Biochemist: The target is a restriction endonuclease, a DNA-cutting enzyme, from Alteromonadales, possibly just one domain of it.

Target sequence: MNDSVMLSLEDRFSGIKRWKSGKKVALHKPLLILYVLNQYKYNHRRLFNFEYDICEQLGSLLQLFGSGNKIQNPHYPFWRLKNDSLWEVKLQGSIKLTSSGDASKKQLCETKAEGGFIEPIYNKLINNKSAIDILSQLIVKVYFPKALQPALTEFFEIKVISVAKGLHEETTITQYDCNLIDELISEFEF

Starting binder, 64 residues: SKKEKIREILKKRVKAIKKYAGEDIEQYLNYFVNKTLSEMSDLVPQTPKNREKLYKFFEKIASQ

This is the structural model for those sequences.
């Protein structure tokens, strides 16, 4: 896998634009991304039908992991994620948008809207569970409160190695590690 | 210095690998290699031989 491509993926997924109000930041786009990544681990096709694959499923996740019991709006992240250069939405026919440029739930259903990661991203993730898990962990770490992170990791079956178990979680670099690092530096071809 | 910059990047990666220690670490070694090589792209030539050396180094760290 190309190193610049992996850095580009991390940068793109770390820079997702989100709604903010005071100290609150919306979890809608990150949660959609986690859902899609999880489905790709189970070999879901690239594009998800909004009405049948997204609406109810993401709505339930937003209620479970969101900041309250308010009405869930899964159509907003589905449509708006287009603006982060990692997501594609395909329609059957014309769509009528609101004055703010959003697609209503009804319009997404009527146009049989499908969405998913763009092909360059999808192709790097399909059949690569380790890449999916690494990216999922990035999303959890960057966008979600620490209190939710263990629950999300478990729910989405993110296989990452937990912080080393012991008396404290801090990781230490030993002199042996330093010696191995210096040996590696001497072995690199410049 | 160039070597010191490389050393600091490698120390950061070693900390990360030790934090993820466990039986599933092999699934993530390529990720750590790719990320580390990218951070060192101005410092270390991005050759298959250098990639293999870094992979074996991380494998050794992970097996401690």

Where does the binder sit?

Structural biologist: Its first and third helices cover the target's hydrophobic C-terminal stretch, including I181, L184, I185 and F188, while its second reaches toward I134. Structures and outcomes here are all computed, so any effect on binding is a model's plausible guess rather than a measurement.

Biochemist: The first step makes the binder substitutions R13→A, F32→Y and P48→E, at positions with no steady target contact. What happens?

Structural biologist: The variant performs about the same in silico, so the start remains the incumbent. The pose shifts, but the new side chains also find no lasting partner.

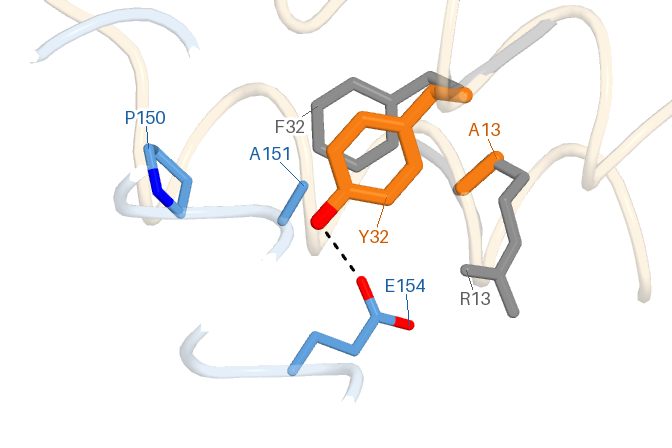
F32→Y and R13→A near target P150, A151 and E154, with old side chains gray (overlaid on the new pose), new ones orange and target residues blue. Throughout, dashed lines are the polar contacts of just the one model drawn; the text counts only contacts that most of the models share.

Biochemist: Next come K18→Y, M40→Y and L43→Q. K18 forms a salt bridge with target D177, M40 rests on target F188, and L43 grazes target F190.

Structural biologist: This underperforms in silico, with no reliable placement. Tyrosine cannot replace lysine's charge, which may contribute.

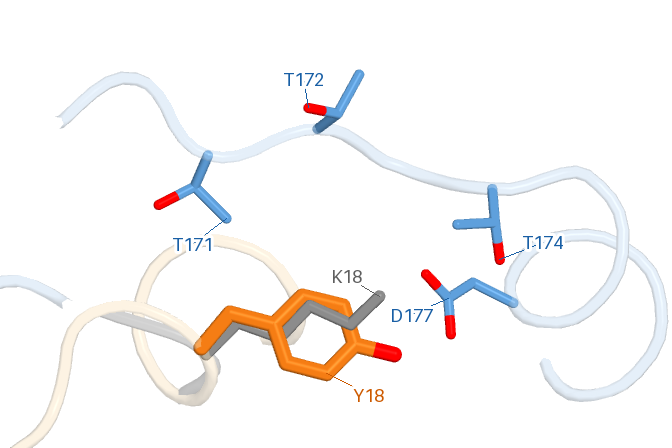
K18→Y overlaid on the earlier pose, beside target T171, T172 and D177.

Biochemist: What about Y20→N, Y28→M and Q46→R? On the target, Y20 touches I161, Y28 lies against I134 and hydrogen-bonds to D133 and K159's backbone, and Q46 brushes D3.

Structural biologist: By the model, it is far less likely to bind, and its position is uncertain. Removing both aromatic rings plausibly undermines this arrangement.

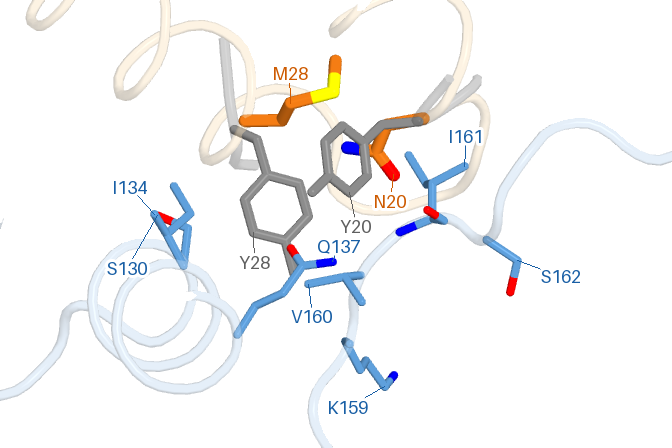
Y28→M and Y20→N overlaid on the earlier pose, near target I134, K159 and I161.

Biochemist: And Y28→Q, with G22→S and K60→I? G22 skims target I161, and K60 leans on target L180.

Structural biologist: It underperforms badly in silico, without a dependable pose. Glutamine may be a poor stand-in for the ring, though its effect isn't isolated.

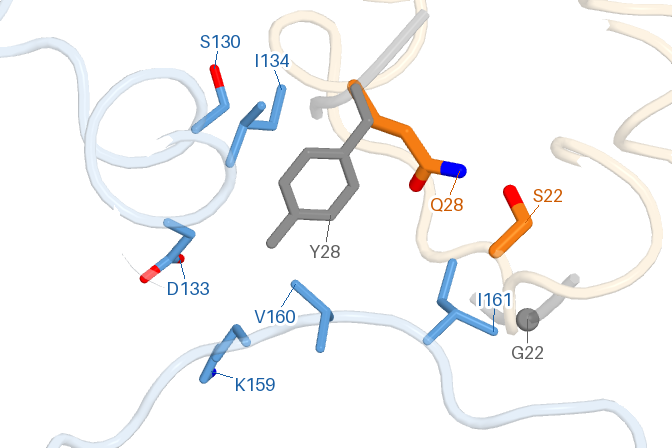
Y28→Q and G22→S overlaid on the earlier pose, near target D133, I134 and I161.

Biochemist: Now Y31→M, V44→F and N50→F. Y31 contacts the target's M6, E10 and I134; V44 and N50 touch its F188, and N50 hydrogen-bonds to its E189 backbone.

Structural biologist: The model rates binding less likely and settles on no pose. Two phenylalanines might crowd target F188, and the hydrogen-bonding groups at 31 and 50 are gone.

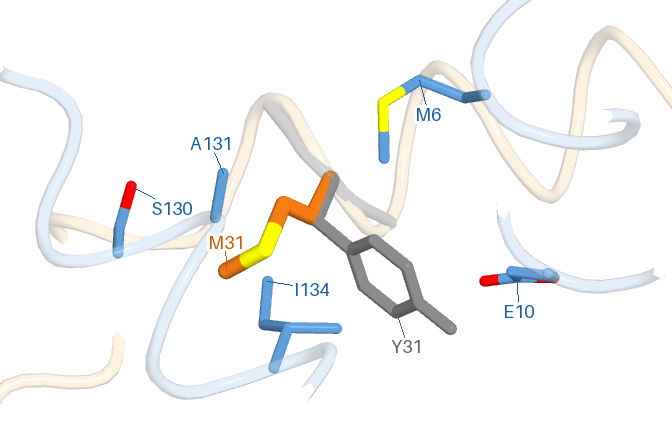
Y31→M overlaid on the earlier pose, near target M6, E10 and I134.

Biochemist: Then R13→A, Y28→A and S41→A. Only Y28 has steady contacts, around target I134.

Structural biologist: This outperforms the start in silico and becomes the incumbent. The binder shifts: A28 meets target L148, Y20 reaches target K146, and K18 adds a hydrogen bond to target T172's backbone. Perhaps alanine permits a close approach that longer side chains at 28 prevent, though the three substitutions share the credit.

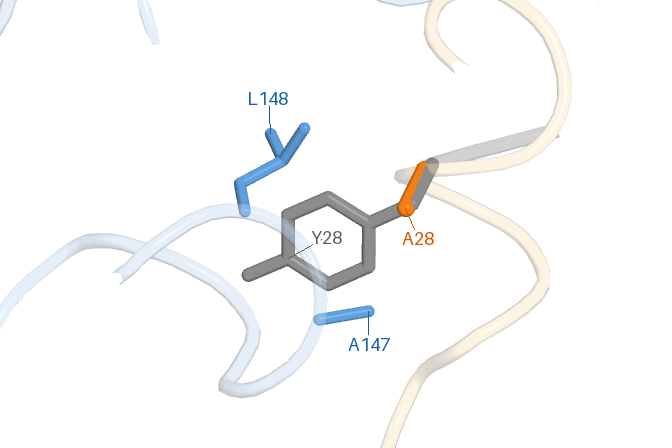
Y28→A beside target A147 and L148, with the old binder overlaid on the new pose.

Biochemist: From there, Q27→L, F32→Y and V44→I? Q27 hydrogen-bonds to target V25's backbone, F32 sits on target A147, and V44 touches target F188 and F190.

Structural biologist: That underperforms the incumbent in silico. I44 keeps its partners and Y32 hydrogen-bonds to target A147, but L27 trades its hydrogen bond for contact with target P145, possibly a poor exchange.

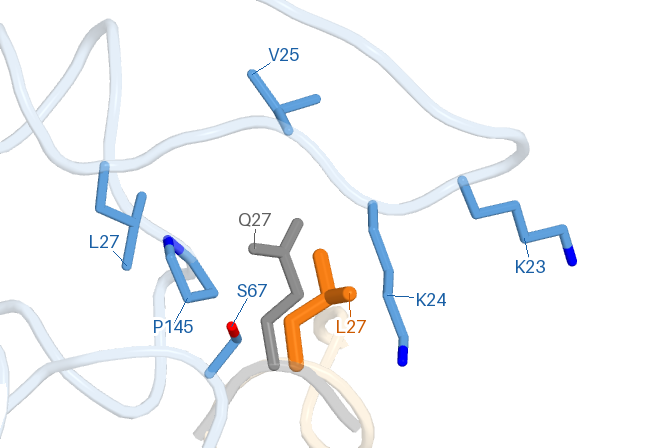
Q27→L near target K24, V25 and P145.

Biochemist: How about I6→E, N34→S and K53→I? On the target, I6 touches I185 and F190, N34 hydrogen-bonds to Q63's backbone, and K53 hydrogen-bonds to E187's backbone and pairs with E189.

Structural biologist: The result is more likely to bind, by the model, and all three carry forward. E6 keeps only target I185, and S34 has no steady contact. I53 nestles against target E187 and F188, suggesting that nonpolar packing there is worth more than a salt bridge that competes with water.

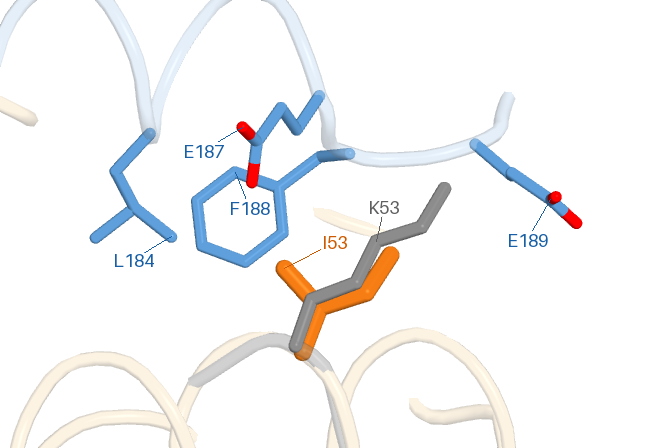
K53→I beside target E187, F188 and E189.

Biochemist: Next, K3→Y, N50→V and Q64→L. K3 lies on target I185, N50 still hydrogen-bonds to target E189, and the binder's Q64 grazes target Y176, D177 and L180.

Structural biologist: In silico it underperforms heavily, with no trustworthy pose. Valine, like phenylalanine earlier, cannot make N50's side-chain hydrogen bond, one possible cause.

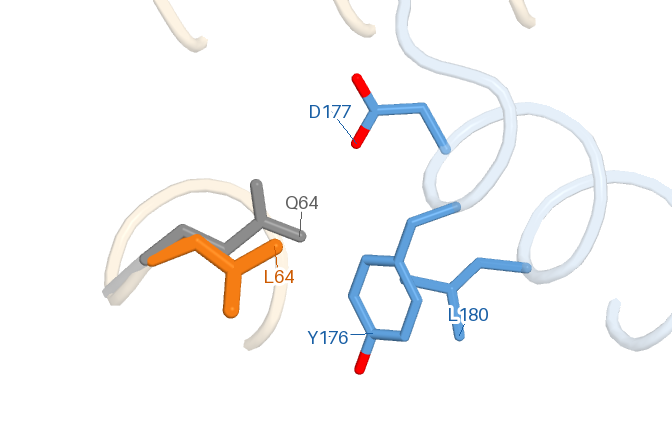
Q64→L overlaid on the earlier pose, near target Y176, D177 and L180.

Biochemist: What of E23→D, Q27→G and I53→R? E23 pairs with target K146, Q27 touches target K24 and V25, and I53 has its place against target F188.

Structural biologist: Binding becomes far less likely, by the model. D23 keeps the salt bridge, but G27 makes only glancing contacts. R53 pairs with target E189, while both it and binder L54 are now off target F188. Lost packing and glycine's poor helix propensity could both matter.

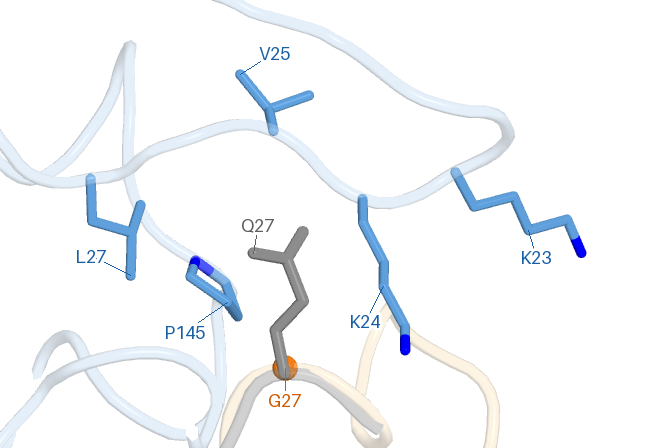
Q27→G near target K24, V25 and P145.

Biochemist: And L10→A, E23→D and F32→W? L10 spans target I181, L184 and I185, E23 pairs with target K146, and F32 covers target A147.

Structural biologist: The variant underperforms in silico. A10 reaches only I181, D23 loses its partner this time, and W32 hydrogen-bonds to A147's backbone. Alanine probably leaves the hydrophobic patch underfilled.

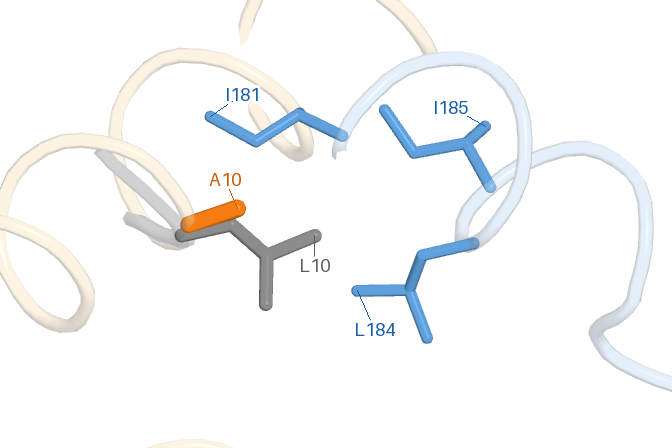
L10→A facing target I181, L184 and I185.

Biochemist: Now K19→R, Y31→H and F32→Q. K19 brushes target T171, F32 covers target A147, and Y31 in the incumbent sits among target L64, F65, L148 and A151.

Structural biologist: It is much less likely to bind, by the model. The pose moves, H31 and Q32 hold nothing steadily, and binder Y20 leaves target K146 and A147. These more polar replacements seem ill suited to a greasy surface.

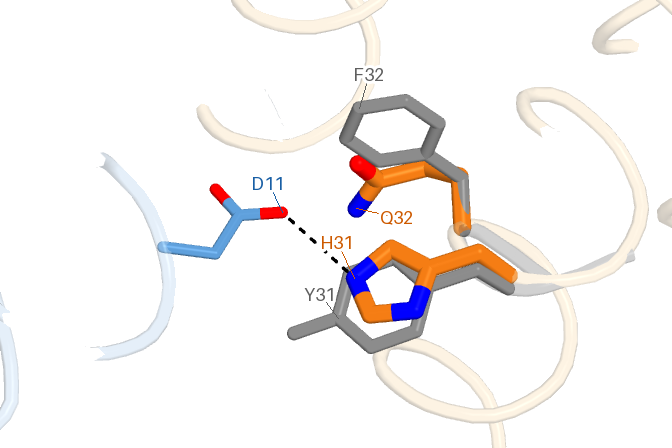
Y31→H and F32→Q with target D11, the old binder overlaid on the new pose.

Biochemist: What about R7→K, Y31→M and L43→I? R7 pairs with target D182, Y31 occupies that same patch, and L43 skims target F190.

Structural biologist: It underperforms by a wide margin in silico. K7 keeps the salt bridge and I43 changes little, but the binder shifts and M31 retains only target L64. Hydrophobicity alone appears insufficient at 31; tyrosine's broad ring may be needed.

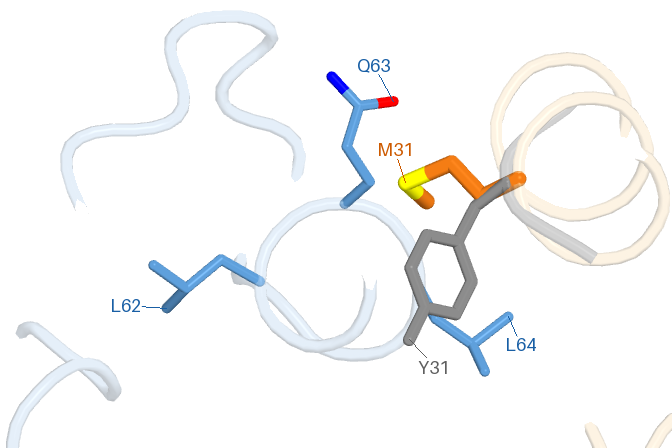
Y31→M near target L62, Q63 and L64, with the old binder overlaid on the new pose.

Biochemist: Then K18→N, D24→Y and F57→A. On the target, K18 holds T172 and D177, the binder's D24 touches P145, and F57 covers L180, I181 and L184.

Structural biologist: The model finds binding far less likely and cannot place the binder with confidence. Losing a charge pair and a large hydrophobic anchor together could explain it.

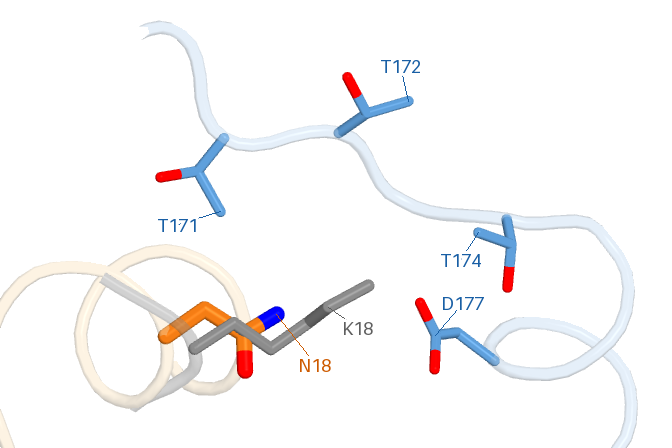
K18→N overlaid on the earlier pose, beside target T171, T172 and D177.

Biochemist: And Q27→L, I53→K and F57→L? Their partners on the target are, in turn, K24 and V25, E187 and F188, and L180, I181 and L184.

Structural biologist: This underperforms in silico. L27 again swaps its hydrogen bond for target P145, and L57 loses target I181. K53 regains the target E189 salt bridge, but, as with arginine, positions 53 and 54 let go of target F188. Thinner hydrophobic coverage is a plausible cause.

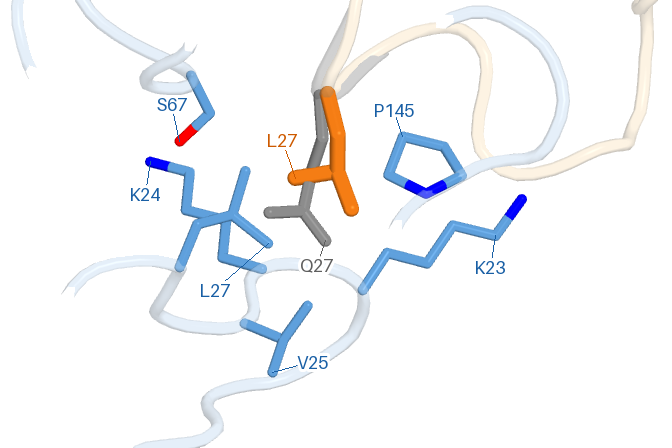
Q27→L beside target V25, S67 and P145.

Biochemist: Which design comes out best?

Structural biologist: The incumbent from step eight, carrying I6→E, R13→A, Y28→A, N34→S, S41→A and K53→I. It far outperforms the start in silico, with a confidently predicted interface.

Final sequence: SKKEKEREILKKAVKAIKKYAGEDIEQALNYFVSKTLSEMADLVPQTPKNREILYKFFEKIASQ

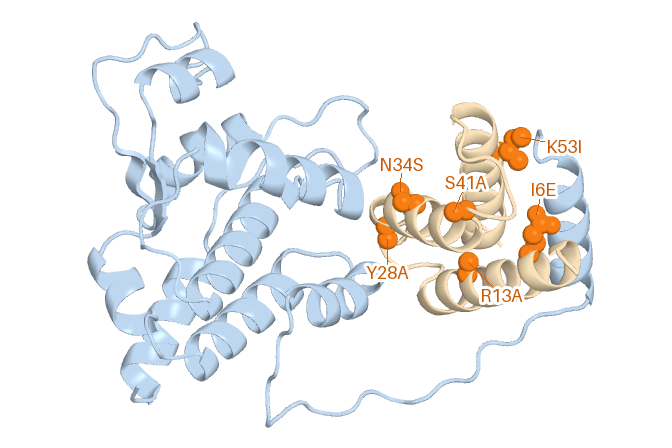
The final complex, with the target pale blue, the binder pale orange and the changed side chains as orange spheres.

Biochemist: So what does this target want from a binder?

Structural biologist: Substitutions came in threes, so individual roles are inferred. The predictions favor large hydrophobic side chains, L10 and F57, over the target's L180 to I185, and nonpolar I53 and L54 against its F188. On the binder's second helix, they favor small A28 beside target L148, aromatic Y31 over target L64 and F65, and F32 on target A147.

Around these, they favor charge pairs from binder R7, K18 and E23 to target D182, D177 and K146, and amides at Q27 and N50 that hydrogen-bond to the target's backbone. They argue against shrinking the hydrophobic anchors, making 31 and 32 more polar, removing those amides, or putting a positive charge at 53 at the expense of packing.